User: What surface does this minibinder cover on its target, dihydroorotate dehydrogenase from Pseudomonadota?

Target: MNDAKNALVVGADRLGNIPDLLKSHQIAIRQHISGRDPAHQKKTLNLPSGTHLVILLTDFLGHNVMKSFRNAAQKAGVPVLVCKRSVSSVHQALTQNGFA

Starting binder: MKNIDIKKFYQTLGQIKTLFENKQYDELAELLHQLEDALEKAKAKGKLRKELKIYEDVAQYYRQKYEDIIDAEENQ

This is the structural model for those sequences.
Amino acid sequence: MNDAKNALVVGADRLGNIPDLLKSHQIAIRQHISGRDPAHQKKTLNLPSGTHLVILLTDFLGHNVMKSFRNAAQKAGVPVLVCKRSVSSVHQALTQNGFA
Amino acid sequence: MKNIDIKKFYQTLGQIKTLFENKQYDELAELLHQLEDALEKAKAKGKLRKELKIYEDVAQYYRQKYEDIIDAEENQ
């Protein structure tokens, strides 16, 4: 039984105020993969174990990278939030998907 | 044909700067998707590594400037 959700955050170089927002929604960042991390360029893409949520920060994130993580999340049965890299955008996506 | 890729990359850098200065971030994101595809192809061929680094550095610069701007606005 887990009260907190673990998120994989993909995109951006620096997250700014987003980690504090996620914490206020009882969401911990299990891993942050920057938009330029070579890991997303590999053909084998696996979500970290215990991932409950994938957050894609779309600002300057490549279309192929987004497809790869959407596909990995779909295979794992994990929901995906697609947001801009801002507190307001992430907050709106959380609210619209019942994380409020 | 040898100069087409270089000219296209040069024009793309100018377009990136213009779109960012005009705060046209949706259009810039589309242009960066096109640039990513071209860089991915060049990287897979193992060629143009020095030119690829220049474009990666420029993209990193504008990404971090964008992040600085958003953070400053949120911290007002």

Expert: It covers a patch made mostly of loops, where the target's Phe60 lies among charged residues such as Asp13, Arg14, Arg36 and Arg85, with Asn17 and Val87 toward one end. The binder meets it with its second and third helices. All structures and binding effects here are predictions from modelled interfaces, not measurements.

User: What does mutating the binder's Glu67 to Tyr do, in the third helix?

Expert: It gives a poorer predicted binder. Glu67 forms a salt bridge with target Arg14 and hydrogen bonds to the backbone of Asp13 and Arg14. Tyr adds packing against target Ala12 and Phe60 but keeps only the Asp13 hydrogen bond, so bulk apparently cannot replace the carboxylate.

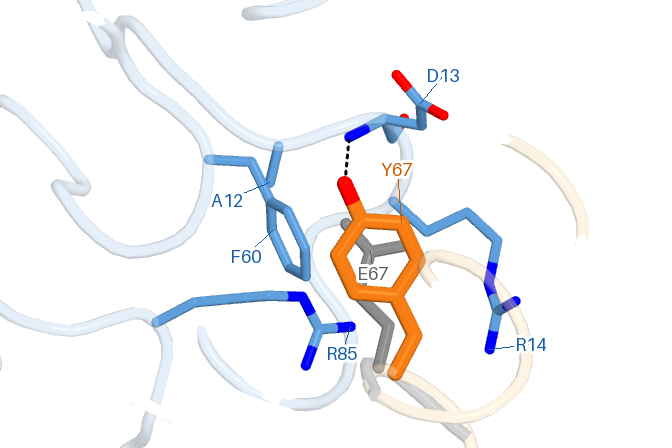
Glu67 to Tyr near target Asp13, Arg14 and Phe60, with the old side chain gray, the new one orange and target residues blue. Dashes in these pictures mark polar contacts in a single prediction; the text counts only contacts that most of the models share.

User: And Glu67 to Asp?

Expert: The calculation strongly disfavors it, and finds no reliable pose. Asp keeps the charge but is one carbon shorter, so reach probably matters too.

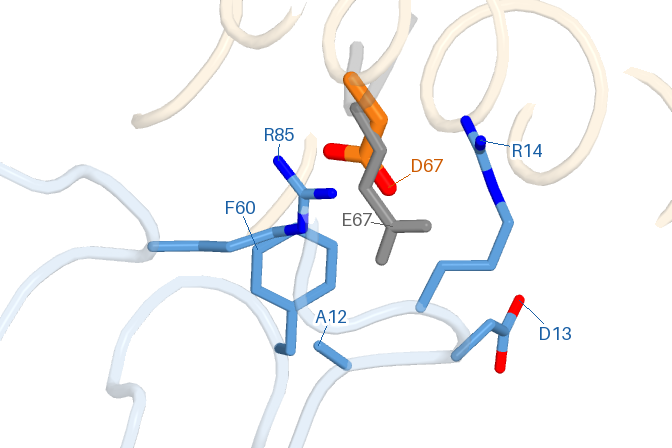
Glu67 to Asp beside target Asp13, Arg14 and Arg85.

User: What about Glu74 to Asp, farther along that helix?

Expert: This design is a poorer predicted binder. Both acids touch target Val87 and hydrogen bond to its backbone, but the shorter Asp loses the hydrogen bond to target Asn17, which may contribute.

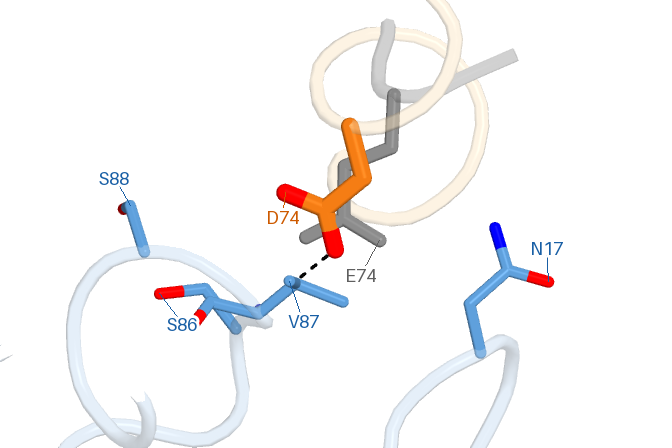
Glu74 to Asp near target Asn17 and Val87.

User: How does Glu74 to Tyr fare?

Expert: It is heavily disfavored, leaving the binder's placement uncertain. A large neutral ring may be unable to meet the target's Val87 backbone as a carboxylate does.

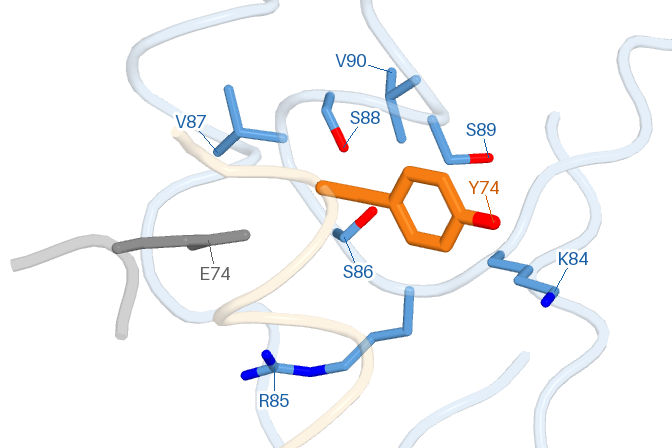
Glu74 to Tyr, overlaid on the earlier pose, near target Arg85, Ser86 and Val87.

User: And Glu74 to Gln?

Expert: Predicted binding is much poorer, with no dependable pose. Gln is nearly the same size as Glu, which suggests that the charge, or having both oxygens to accept hydrogen bonds, matters here.

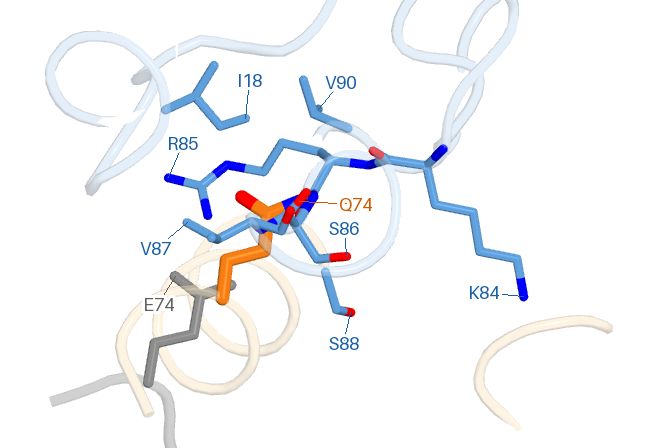
Glu74 to Gln, overlaid on the earlier pose, near target Ser86 and Val87.

User: What happens with Glu67 to Pro?

Expert: The calculation disfavors it by a wide margin and cannot place the binder with confidence. Pro removes the acid that engages target Arg14 and probably distorts the helix as well.

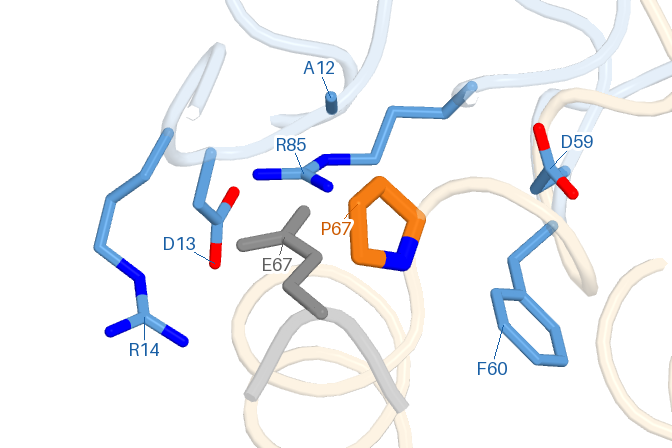
Glu67 to Pro, overlaid on the earlier pose, near target Asp13 and Arg14.

User: And Glu67 to Lys?

Expert: It makes a far poorer predicted binder, without a trustworthy pose. Although Glu67 sits near the like charge of target Asp13, reversing its charge would likely bring repulsion from target Arg14 and Arg85.

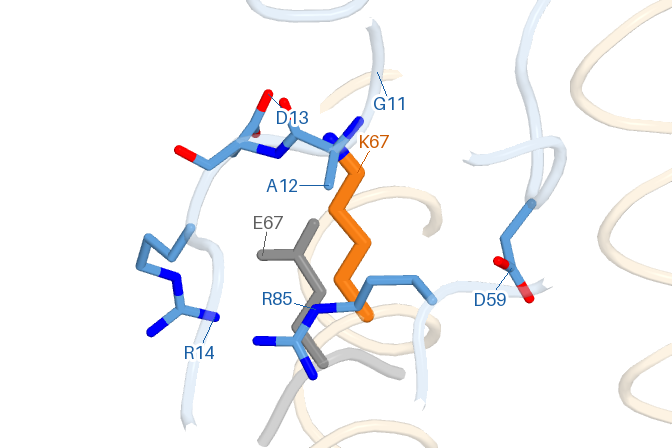
Glu67 to Lys, overlaid on the earlier pose, near target Asp13, Arg14 and Arg85.

User: What about Ile70 to His, also in the third helix?

Expert: This mutation is strongly disfavored. Ile70 rests against target Ser86, whereas the His design has no well-defined pose. A flat, polar ring may fit that spot badly.

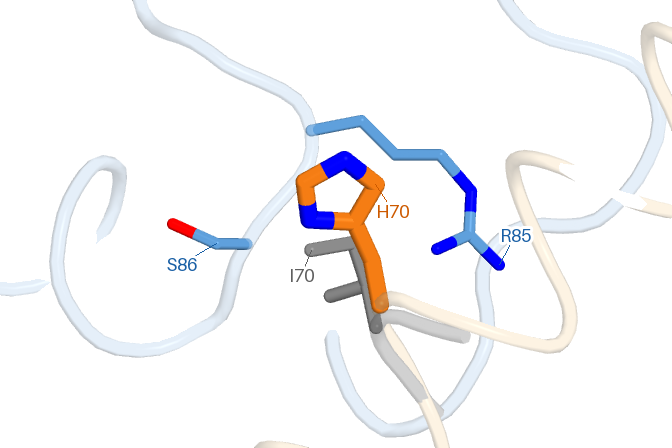
Ile70 to His beside target Arg85 and Ser86.

User: What does Ala29 to Ser do, in the second helix?

Expert: It yields a much better predicted binder, which replaces the starting design as the incumbent. Ala29 has no consistent target contact, while Ser lies against target Phe60. Binder Arg63 meanwhile loses its hydrogen bond to the Phe60 backbone. These small shifts do not readily explain so large a gain.

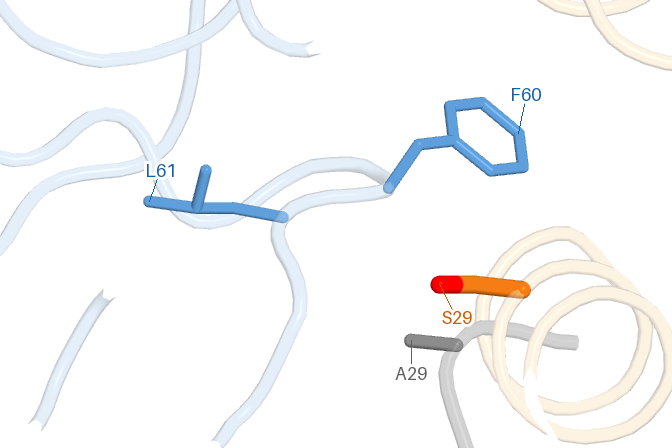
Ala29 to Ser near target Phe60 and Leu61.

User: With Ser29 in place, what about His33 to Phe together with Arg63 to Ile?

Expert: The calculation strongly favors the pair, and both carry forward in the new incumbent. In the second helix, Phe33 keeps the histidine's contacts with target Leu61 and Gly62 and adds Phe60. In the third, Ile63 still packs against target Arg36 and Phe60. It gives up a salt bridge that Arg63 makes with target Asp13 in the Ser29 design, but removes a positive charge next to Arg36. Better nonpolar packing and less repulsion are both plausible, though neither mutation can be credited alone.

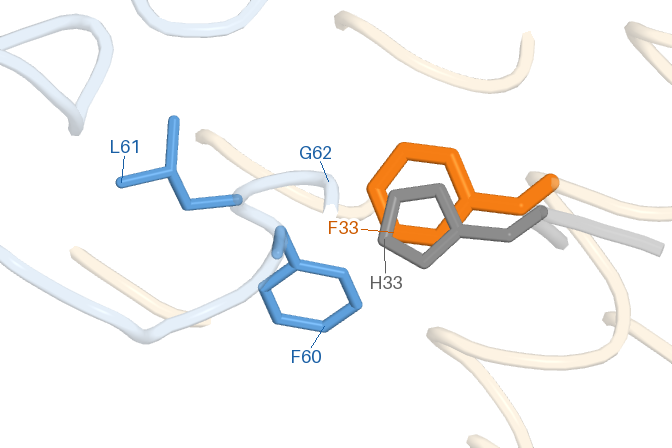
His33 to Phe against target Phe60, Leu61 and Gly62.

User: How does Leu28 to Lys affect that incumbent?

Expert: Predicted binding becomes far poorer. Leu28, in the second helix, touches target Phe60, while Lys finds no lasting partner. Binder Glu67 also loses a salt bridge with target Arg85. Despite new contacts from binder Ser29 and Ile63, uncovering the Phe60 ring seems costly.

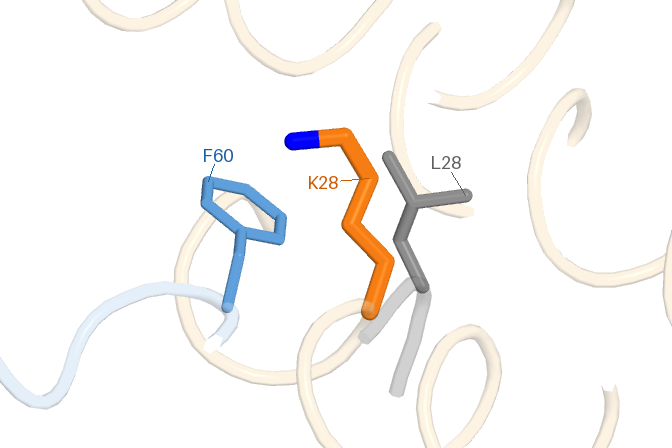
Leu28 to Lys beside target Phe60.

User: What does Glu74 to Asp do in this background?

Expert: The calculation rates it about level with the incumbent, so Glu stays. Asp again holds target Val87 and loses Asn17. That hydrogen bond therefore looks dispensable here, and the contacts do not explain why the same mutation hurts the starting design.

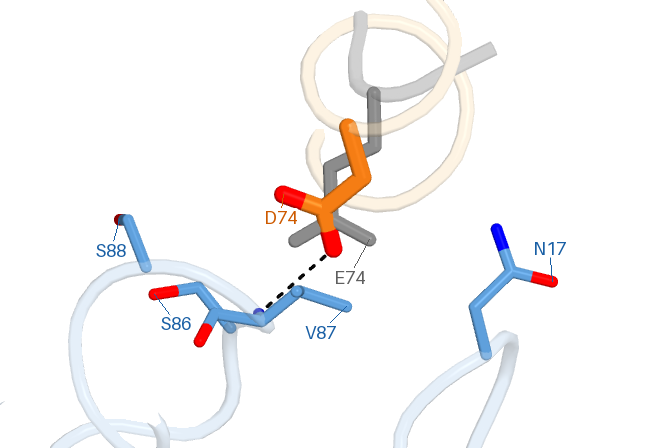
Glu74 to Asp alongside target Asn17, Ser86 and Val87.

User: And Phe33 to Met?

Expert: Predicted binding is essentially unchanged, and the incumbent keeps Phe. Met covers the same target residues, Phe60, Leu61 and Gly62, while binder Ser29 gains a hydrogen bond to the Phe60 backbone. A sizeable nonpolar side chain appears sufficient, aromatic or not.

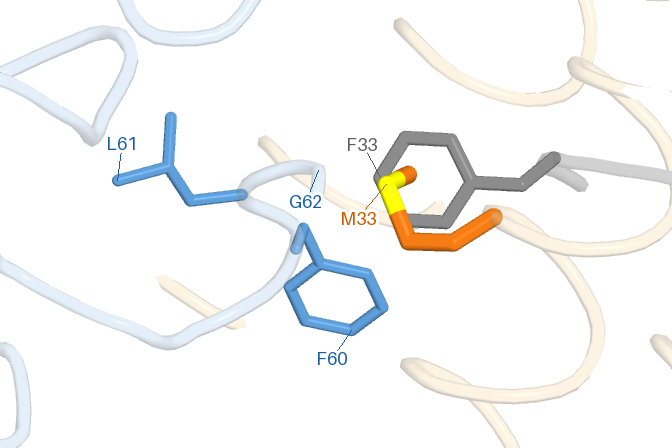
Phe33 to Met against target Phe60, Leu61 and Gly62.

User: What about Asp71 to Leu, in the third helix?

Expert: It is a much poorer predicted binder. The salt bridge from Asp71 to target Arg85 disappears, and the binder adopts a different pose, with Leu against target Thr58, Val82, Cys83 and Lys84. The charge pair may help fix the binder's position.

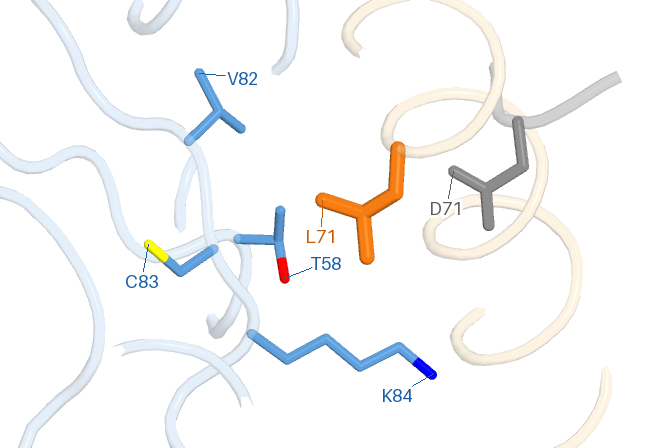
Asp71 to Leu near target Thr58, Val82, Cys83 and Lys84, with the old binder overlaid on the new pose.

User: How does Glu74 to Tyr fare on the current incumbent?

Expert: It is sharply disfavored here too, and no clear pose emerges. The changes around target Phe60 apparently cannot make up for losing the acid beside target Val87.

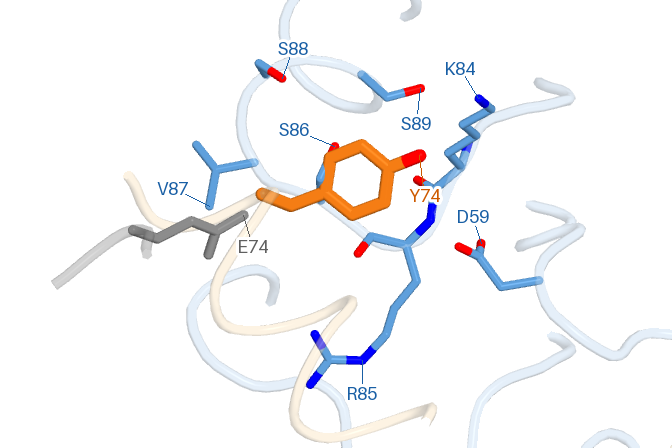
Glu74 to Tyr, overlaid on the earlier pose, near target Lys84, Ser86 and Val87.

User: What about Ser29 to Ala combined with Ile63 to Phe?

Expert: Together they give a far poorer predicted binder. Ala29 still touches target Phe60, and Phe63 adds target Ala12 and Asp13 to its packing partners. However, binder Gln60 loses contact with target Arg36, Gln64 with Asp13, and Glu74 with Asn17. The larger ring may displace the helix, but losing Ser29 could also be responsible.

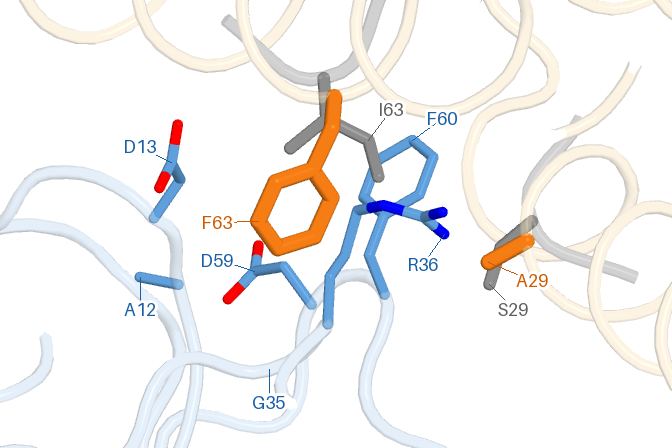
Ile63 to Phe and Ser29 to Ala near target Ala12, Asp13, Arg36 and Phe60.

User: And Glu74 to Tyr with Asn75 to Leu?

Expert: The calculation strongly disfavors this design and offers no credible pose. Both original side chains hydrogen bond to target Asn17, which Leu cannot do. Tyr74 alone is already very damaging, so the effect of Leu75 is unknown.

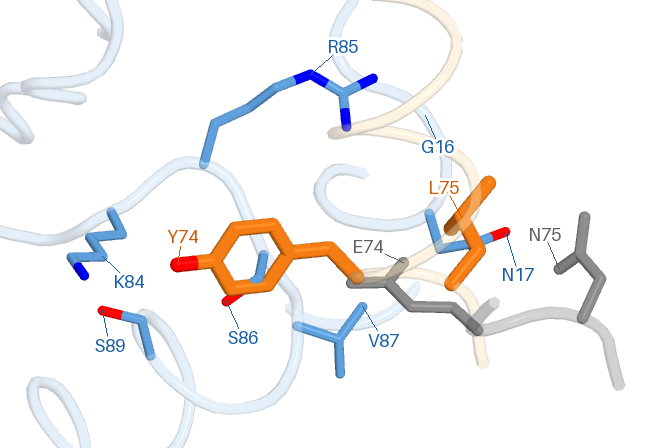
Glu74 to Tyr and Asn75 to Leu, overlaid on the earlier pose, near target Asn17 and Val87.

User: What about Leu28 to Pro with Asp71 to Ala?

Expert: Predicted binding is much poorer, and the pose is unresolved. Pro replaces a side chain that covers target Phe60 and may bend the second helix, while Ala cannot pair with target Arg85. Either could account for the loss.

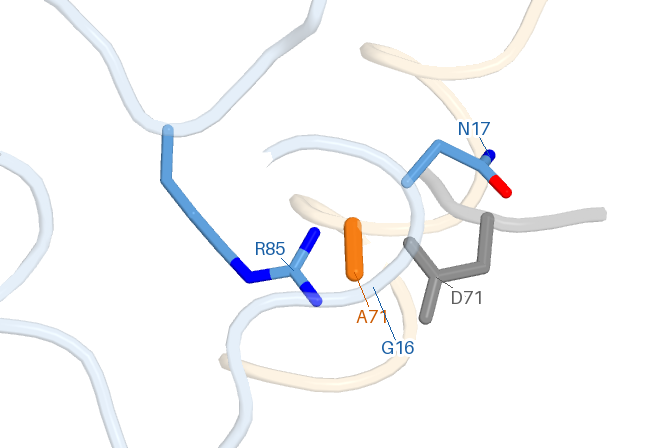
Asp71 to Ala, overlaid on the earlier pose, near target Gly16, Asn17 and Arg85.

User: Which design comes out best overall?

Expert: The incumbent carrying Ala29 to Ser, His33 to Phe and Arg63 to Ile. It is a far better predicted binder than the starting design, with a confidently modelled interface.

Final binder: MKNIDIKKFYQTLGQIKTLFENKQYDELSELLFQLEDALEKAKAKGKLRKELKIYEDVAQYYIQKYEDIIDAEENQ

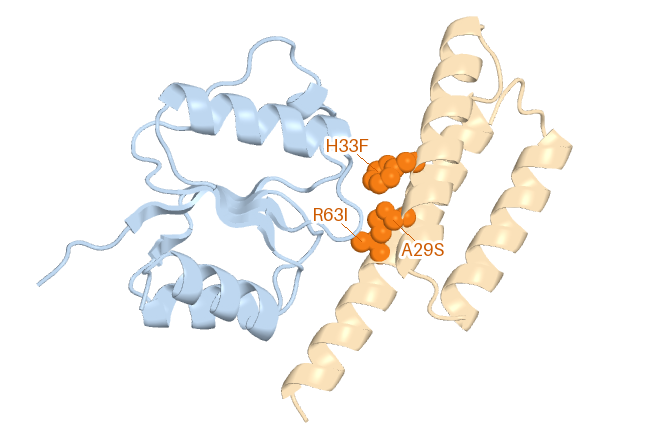
The final complex, with the target pale blue, the binder pale orange and side chains that differ from the start as orange spheres.

User: So what does this target want from a binder?

Expert: The predictions favor a largely nonpolar cover over target Phe60, formed by binder Leu28, Leu32, Phe or Met at 33, Ile63 and Tyr66, with a small Ser at 29. Ile63 also places an uncharged side chain beside target Arg36, though its benefit is seen only together with Phe33.

Along the third helix, they favor acids: Glu67 for target Arg14 and Arg85, Asp71 for Arg85, and Glu74 for Asn17 and the Val87 backbone, with Asp74 tolerated only in the improved design. Ile70 suits target Ser86 better than His does. Binder Gln64, Asp68 and Asn75 add polar contacts, but their individual worth is untested.

The calculation argues against removing the charge at binder positions 67, 71 or 74, shortening or reversing the acid at 67, putting Lys at 28, and placing proline within the contacting helices.